Designing a minibinder against a SnoaL-like domain-containing protein

The surface our binder covers has three parts: a helix near the target's N-terminus, a strand with the loop leading into it, and the C-terminal tail. The target is a SnoaL-like domain-containing protein from Hyphomicrobiales.

Target sequence: MSGRLTIEKVLGAVDAYISGVARQDREALIRLFAGTAHITGIDEGTMVSVPRDRWIEAVCAPERAGAGSLDYRITSLDVAETVAVVVVRTFYGSFAYADVLTLLGEQDAVRVTGKTFHQYDATADQTPDLLI

Starting binder, 90 residues: MSKEEAAYRHLDKVERLLREYFEEAGASPEEREKLEKLIAAARKLIAERAANGEEVDLQNIFDALEKGLKEQFGMSSAEINRIELLALED

This is the structural model for those sequences.
């Protein structure tokens, strides 16, 4: 099936998302996100639902250079043939996020059809050190 | 299945995939020993939390492992996520 999602396609889509935001690559984000996609969540106490183009404009604004991190961790994946839900822990500005991405596999491409996010409180490091 | 059992099962898969990754990369005996120590430390953290009646938070354990892999071996988020995602596939 030409649109079947695989681990490699999901990894590629997530990497394109992370890299697109961190490098402010507007064209990469346009290719990745469906034109009808919305970005929805609670941003510092306020519900937002932003259409793709407005979101891309915001994250690619020159004053936000350096805000997106290349660090991320996929925490969950559920795939049903051509669709998937992937949850990614991401970092932008001073906050960590849980980004829930809905994916659709097309013939030669993977599209993000929507993002719903949770914003964690400030990025206090709670990760234990493993002593070796 | 308990959270402790789930954490150990997922760690077993990640451990196997990490060993394969390091073997394919031509890791030195010193690097392989350091990897084993890091994995052992993750197992110890799980056991200590379970023994103390603390929550065994799978995400927190693997955050710690990821941090160690980055610090000790310079692995990228992309490399680590590939391994962890393949472990979820099993």
């Amino acid at each position: 099936m030409s649109g079947r999602l695989t681990i490699e396609k999901v990894l590629g889509a997530v990497d394109a998302y992370i890299s697109g935001v961190a490098r402010q690559d507007r064209e990469a984000l346009i290719r990745l996100f469906a034109g009808t996609a919305h970005i929805t969540g609670i941003d510092e106490g306020t519900m937002v639902s932003v259409p793709r183009d407005r979101w891309i404009e915001a994250v690619c604004a020159p004053e936000r250079a350096g805000a997106g991190s290349l660090d991320y961790r996929i925490t969950s994946l559920d795939v049903a043939e051509t669709v998937a839900v992937v949850v990614v822990r991401t970092f932008y500005g001073s906050f960590a996020y849980a980004d829930v991405l809905t994916l659709l596999g097309e013939q030669d491409a993977v599209r993000v059809t929507g993002k719903t996010f949770h914003q964690y409180d400030a990025t206090a490091d709670q990760t234990p050190d493993l002593l070796i | 299945m308990s959270k402790e059992e789930a954490a150990y099962r997922h760690l077993d898969k990640v451990e196997r995939l990490l060993r394969e990754y390091f073997e394919e990369a031509g890791a030195s005996p010193e690097e392989r020993e350091k990897l084993e120590k890091l994995i052992a430390a993750a197992r110890k953290l799980i056991a200590e939390r379970a023994a103390n009646g603390e929550e065994v938070d799978l995400q927190n354990i693997f955050d710690a492992l990821e941090k160690g892999l980055k610090e000790q071996f310079g692995m990228s988020s992309a490399e680590i996520n590939r391994i962890e995602l393949l472990a979820l596939e099993d």

Binder helix 2 meets the tail, helix 3 spans tail and strand, and helix 4 lies against the strand and the target's helix. Every structure and every effect on binding here comes from computation, with nothing measured at the bench. Each trial makes replacements in the running best, initially the starting binder.

Trial 1. We begin with p.Gln59Asp and p.Leu85Ile, a predicted gain. On binder helix 3, Asp59 turns a glancing contact with target Arg73 into a salt bridge. On helix 4, Ile85 keeps target Ile74 and Leu77 but lets go of Ile7 and Leu11. The charge pairing may explain the gain, though neither replacement is tested alone. Both are carried forward.

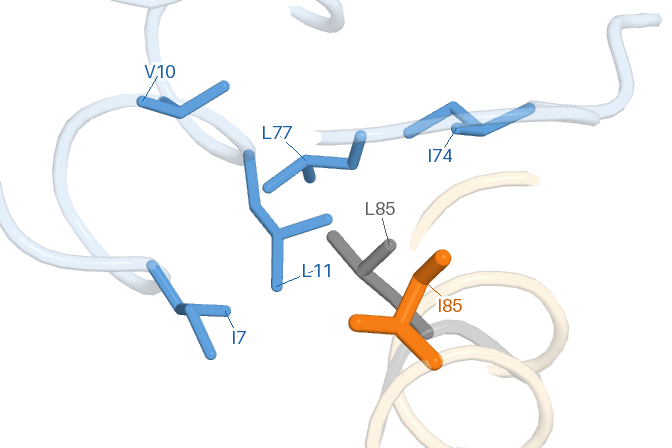
The p.Leu85Ile site, with the old side chain gray, the new one orange, and target Ile7, Val10, Leu11, Ile74 and Leu77 blue. Throughout, dashed lines are the polar contacts of just the one model drawn; the discussion ignores those that don't recur across predictions.

Trial 2. Together, p.Leu45Tyr and p.Asn81Met are predicted to be severely harmful. Binder Leu45 rests against target Pro128, while binder Asn81 hydrogen-bonds to the backbone of target Tyr72 and Ile74. Methionine lacks the amide for those bonds, a plausible cause, but the variant cannot be placed reliably, so its contacts are unknown. We keep neither.

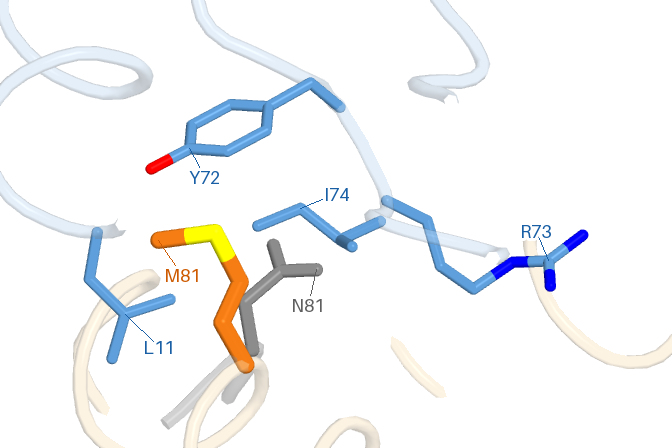
Replacement p.Asn81Met with target Leu11, Tyr72, Arg73 and Ile74.

Trial 3. Next, p.Leu88Lys is predicted to be neutral. The binder's leucine has no lasting contact with the target, and lysine only grazes target Thr75, suggesting a peripheral position on helix 4. The running best stands.

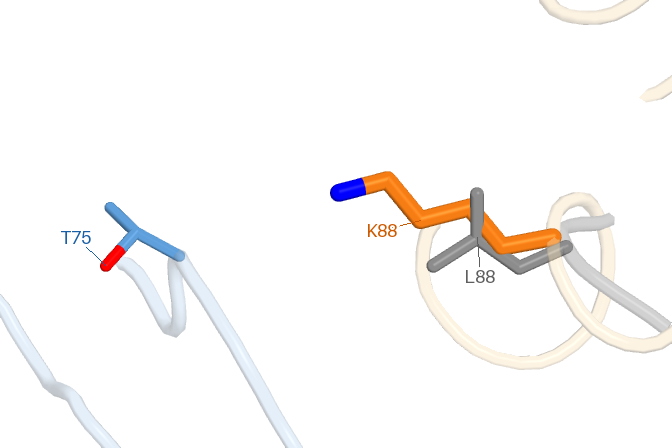
Replacement p.Leu88Lys beside target Thr75.

Trial 4. With p.Ala64Asn and p.Gln72Leu, the design ranks far lower and is dropped. Both sites on helix 3 face the tail: Ala64 lies against target Pro128 and Leu130, and binder Gln72 against target Ile132. A larger, polar asparagine may fit that nonpolar patch poorly, but there is no trustworthy model of this complex, and either replacement could be responsible.

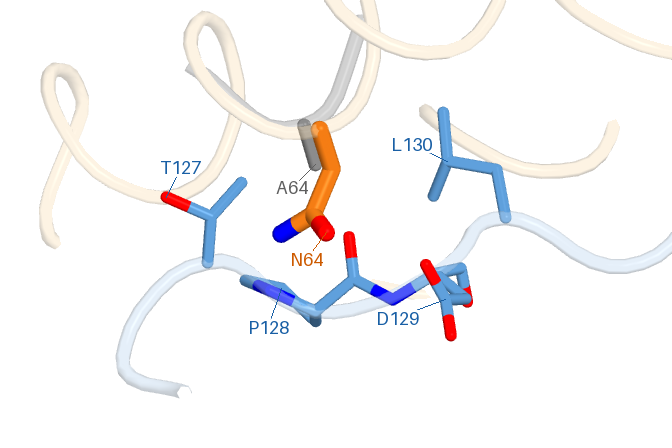
Replacement p.Ala64Asn, laid onto the earlier design's pose, with target Thr127 through Leu130.

Trial 5. Combining p.Lys37Tyr, p.Asp63Asn and p.Leu65Phe is predicted to diminish binding. The binder's new Tyr37 and Phe65 retain their respective target partners, Ile132 and Leu130. Its uncharged Asn63, however, gives up aspartate's salt bridge to target Arg89. That is a reasonable suspect, although the added rings could also matter. All are discarded.

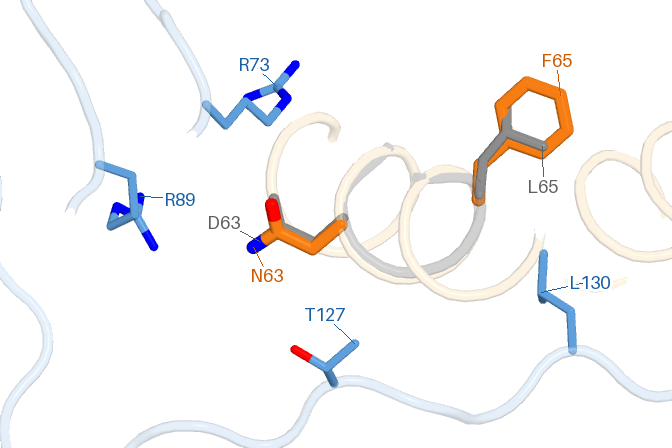
Replacements p.Asp63Asn and p.Leu65Phe with target Arg73, Arg89, Thr127 and Leu130.

Trial 6. On its own, p.Lys70Tyr gives a predicted loss. Lysine on binder helix 3 forms a salt bridge with Asp71 in the target's loop, whereas tyrosine finds no stable partner. We can infer that positive charge suits this spot, and lysine stays.

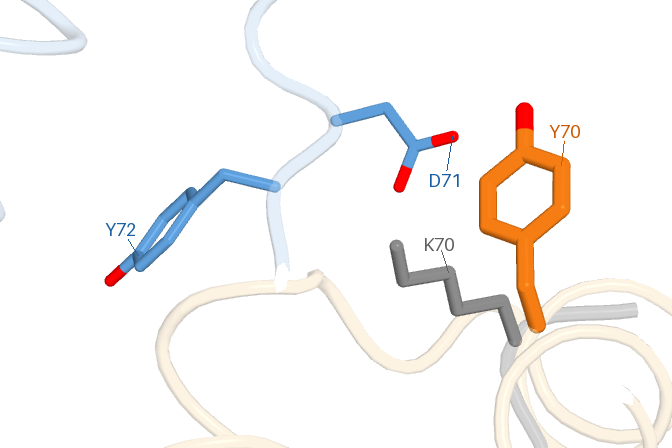
Replacement p.Lys70Tyr near target Asp71 and Tyr72.

Trial 7. The set p.Lys37His, p.Phe62Tyr and p.Leu65Val is predicted to be deleterious. Binder residue 37 leaves target Ile132 and merely brushes Leu131, and the shorter valine scarcely reaches target Leu130. Either ring at binder position 62 only skims target Arg73. Looser packing on the tail may be the cost, and we keep none of them.

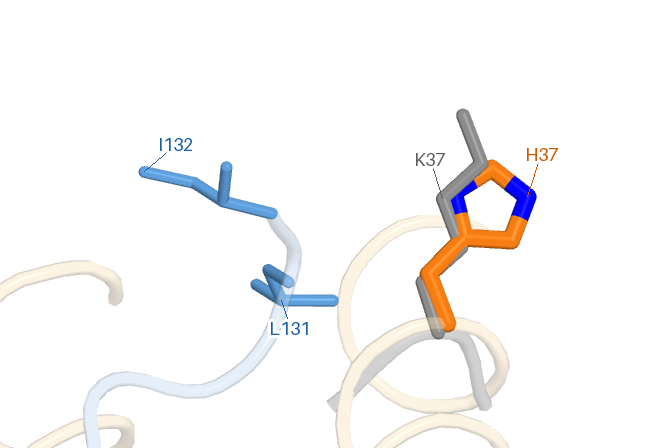
Replacement p.Lys37His with target Leu131 and Ile132.

Trial 8. Now take p.Ala64Trp, which ranks lower. Tryptophan holds target Leu130 and trades Pro128 for Leu131. Some contacts appear elsewhere, but binder Lys37 and Leu38 lose target Ile132, and Leu38 also loses target Leu130. The bulky ring seems to displace the tail's end from helix 2, so alanine remains.

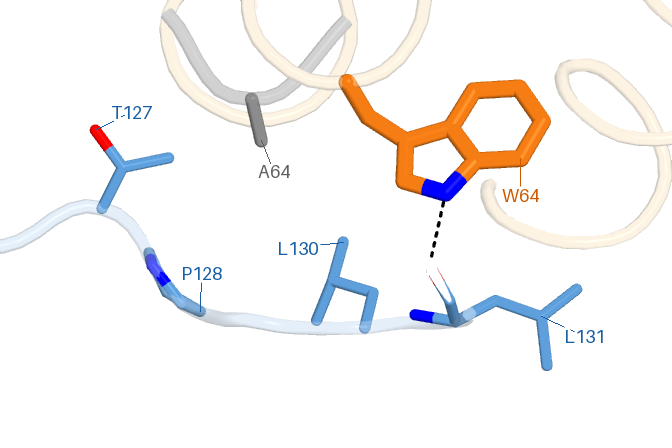
Replacement p.Ala64Trp among target Thr127, Pro128, Leu130 and Leu131.

Trial 9. Making p.Asp59Tyr, p.Lys70Ala and p.Ile85Thr at once is predicted to be harmful. The salt bridges to target Arg73 and Asp71 disappear, although the tyrosine gains a backbone hydrogen bond with Arg73 and leans on target Thr75. The smaller, more polar threonine exchanges target Ile74 and Leu77 for Leu11. Lost charge pairing and lost packing could both contribute. The running best is unchanged.

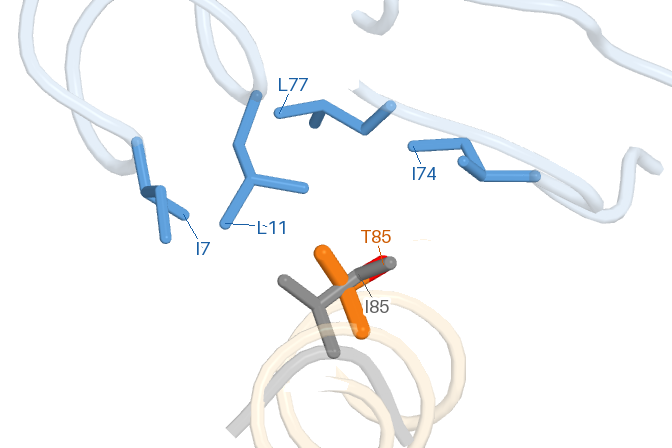
Replacement p.Ile85Thr with target Ile7, Leu11, Ile74 and Leu77.

Trial 10. By itself, p.Leu65Ala is predicted to be harmless. Alanine nearly loses the contact that leucine makes with target Leu130, so this packing appears dispensable. That also cautions us against blaming the shorter side chain at binder position 65 in trial 7. With no advantage to alanine, leucine stays.

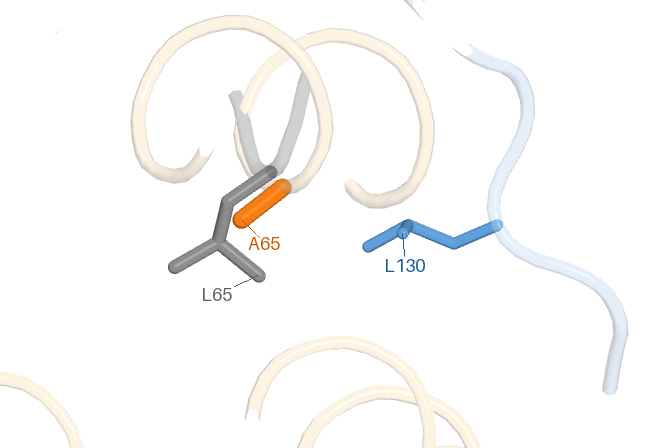
Replacement p.Leu65Ala beside target Leu130.

Trial 11. On helix 4, p.Glu84Leu is predicted to be beneficial. Old and new side chains alike only brush target Arg73. Elsewhere, binder Arg82 and Glu89 settle against target Glu8 and Ile7, respectively, while binder Asn60 loses its hydrogen bond to the backbone of target Gln126. These shifts offer no clear explanation. Leu84 joins the running best.

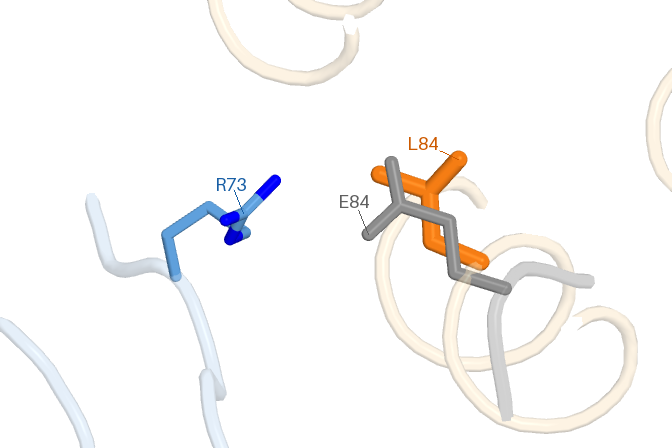
Replacement p.Glu84Leu near target Arg73.

Trial 12. Trimming a carbon with p.Ile61Val brings a predicted loss. Neither side chain on helix 3 keeps contact with the target, and binder Ile85 even gains target Leu11, so the interface does not account for the result. Perhaps isoleucine supports the binder's own fold. We retain it.

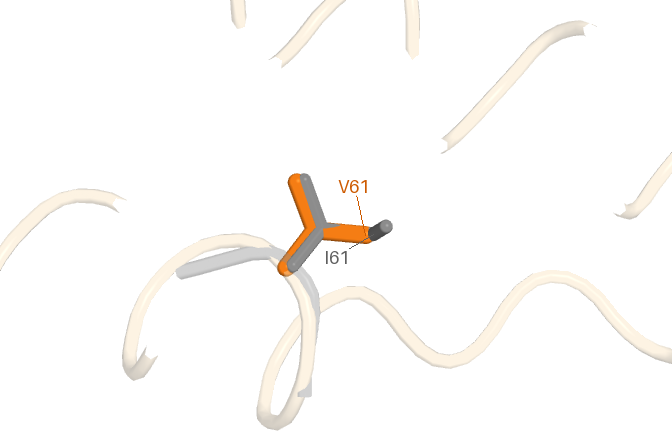
Replacement p.Ile61Val, with no target residue near enough to draw.

Trial 13. The pair p.Asp59Glu and p.Asn81Ser ranks lower and is set aside. Glutamate preserves the salt bridge to target Arg73 and adds a backbone hydrogen bond. The short serine loses asparagine's bonds to the backbone of target Tyr72 and Ile74, and binder Ile85 comes off Ile74 too. As in trial 2, suspicion falls on losing binder Asn81, though that change is not isolated.

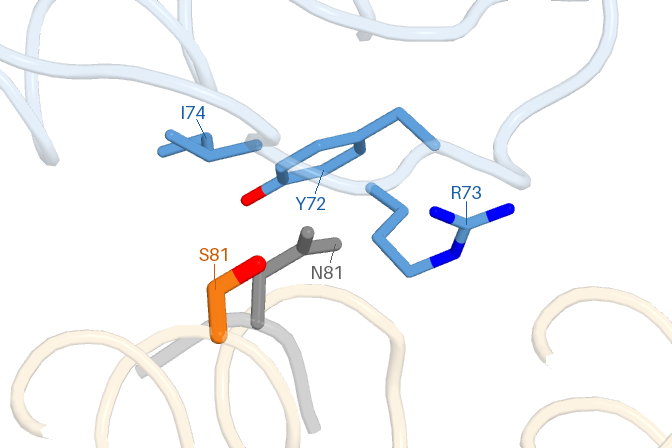
Replacement p.Asn81Ser with target Tyr72, Arg73 and Ile74.

Trial 14. Jointly, p.Glu66His, p.Gly68Ala and p.Glu89His are predicted to boost binding. Binder His66 lies against target Arg73, which glutamate hardly reached, and binder Ala68 just meets target Leu130. The binder's His89 keeps target Ile7 and adds a hydrogen bond to the backbone of target Leu77. Alanine may also steady helix 3 better than glycine. The credit belongs to the group, and all are carried forward.

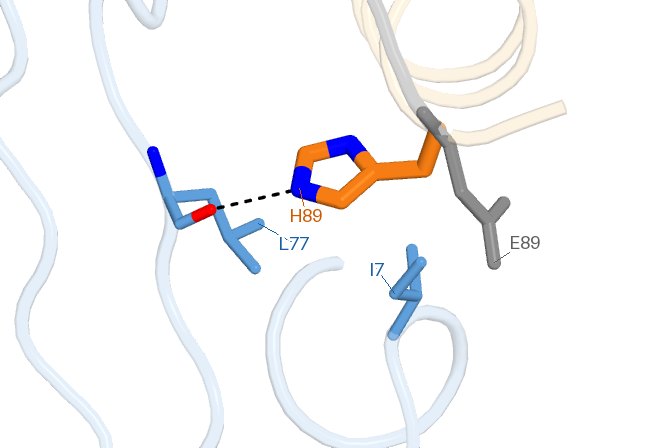
Replacement p.Glu89His with target Ile7 and Leu77.

Trial 15. The reversal p.Leu84Glu is predicted to be deleterious. Glutamate makes a salt bridge with target Arg73 where leucine has no persistent contact, yet binder Asp63 stops packing against that arginine. Competition for Arg73 is possible, or leucine may simply suit the binder's structure better, which would also fit trial 11. Leucine stays.

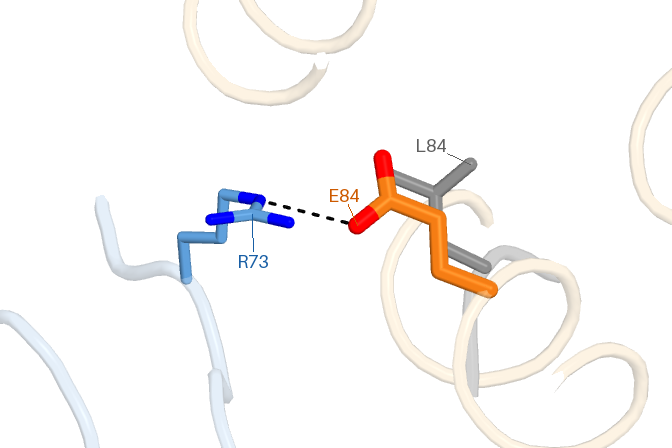
Replacement p.Leu84Glu near target Arg73.

Trial 16. With p.Leu65Lys and p.Arg82Tyr, we see a large predicted loss. Lysine puts a charge near target Leu130 while making little contact with it. Tyrosine lies against Ile7 and Leu11 on the target's helix but forfeits arginine's salt bridge to target Glu8. Either change in charge could be costly, and neither is kept.

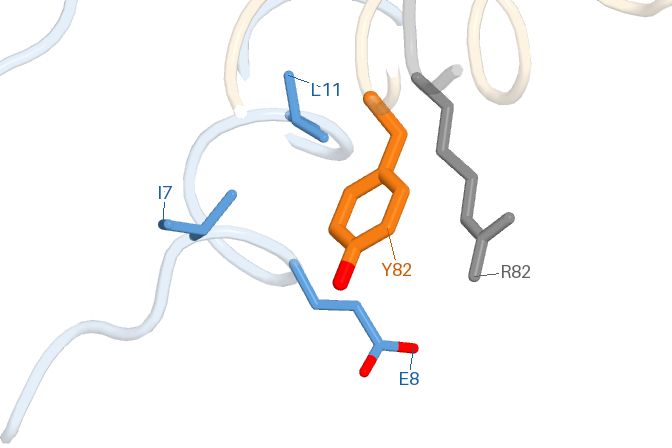
Replacement p.Arg82Tyr with target Ile7, Glu8 and Leu11.

Trial 17. Introducing p.Leu38Phe, p.Leu65Arg and p.Lys67Arg is predicted to diminish binding sharply. Binder residue 38 loses target Leu130 and Ile132, and binder Arg65 only grazes Leu130. The binder's Arg67 keeps the salt bridge to target Asp129 but approaches the likewise positive target Arg73, whose bridge to binder Asp59 disappears. Disrupted packing and repulsion are both plausible causes. None is adopted.

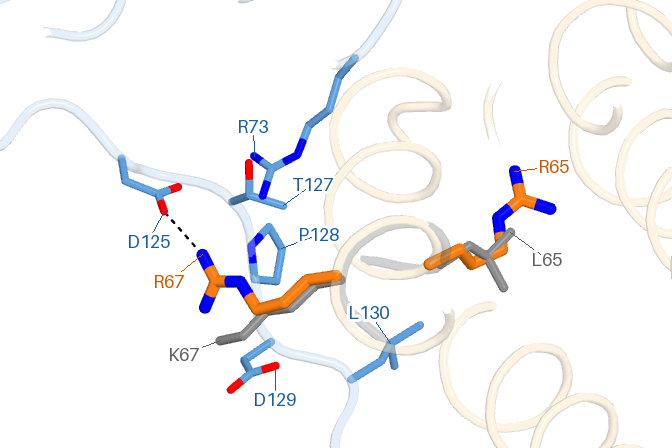
Replacements p.Lys67Arg and p.Leu65Arg with target Arg73, Asp125 and Thr127 through Leu130.

The best design overall comes from trial 14. It carries p.Gln59Asp, p.Glu66His, p.Gly68Ala, p.Glu84Leu, p.Leu85Ile and p.Glu89His, ranks far higher than the start, and has a confidently predicted interface.

Final sequence: MSKEEAAYRHLDKVERLLREYFEEAGASPEEREKLEKLIAAARKLIAERAANGEEVDLDNIFDALHKALKEQFGMSSAEINRILILALHD

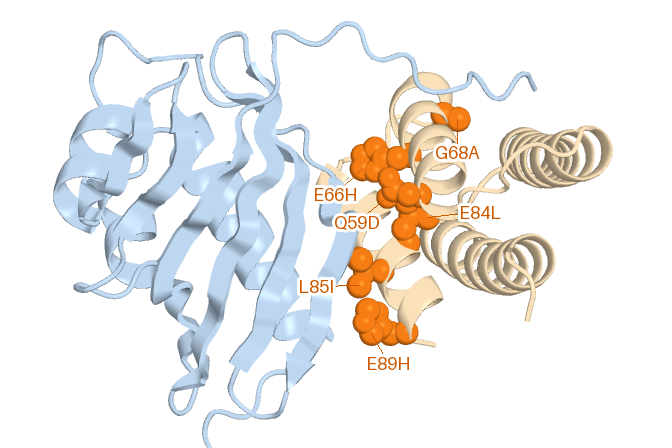
The whole final complex, with the target pale blue, the binder pale orange, and side chains that differ from the start as orange spheres.

So what does this target want? Along its strand and adjoining loop, the predictions favor complementary polar groups: binder Asn81 bonding to the backbone, Lys70 opposite target Asp71, and binder Asp59, Asp63 and His66 around target Arg73. Toward the target's helix, they favor a binder with positive Arg82, nonpolar Ile85 and hydrogen-bonding His89. Of these, only Lys70 is tested alone. For the target's Pro128, Leu130 and Ile132, they favor a largely nonpolar cradle that includes binder Leu38, Leu45 and a small Ala64.

Within the binder, the predictions argue against bulk at 64, shortening Ile61, and glutamate in place of Leu84, even when it offers a salt bridge. Position 65 tolerates alanine, but positive charge there appears only in combinations that rank far lower, so it is probably best avoided.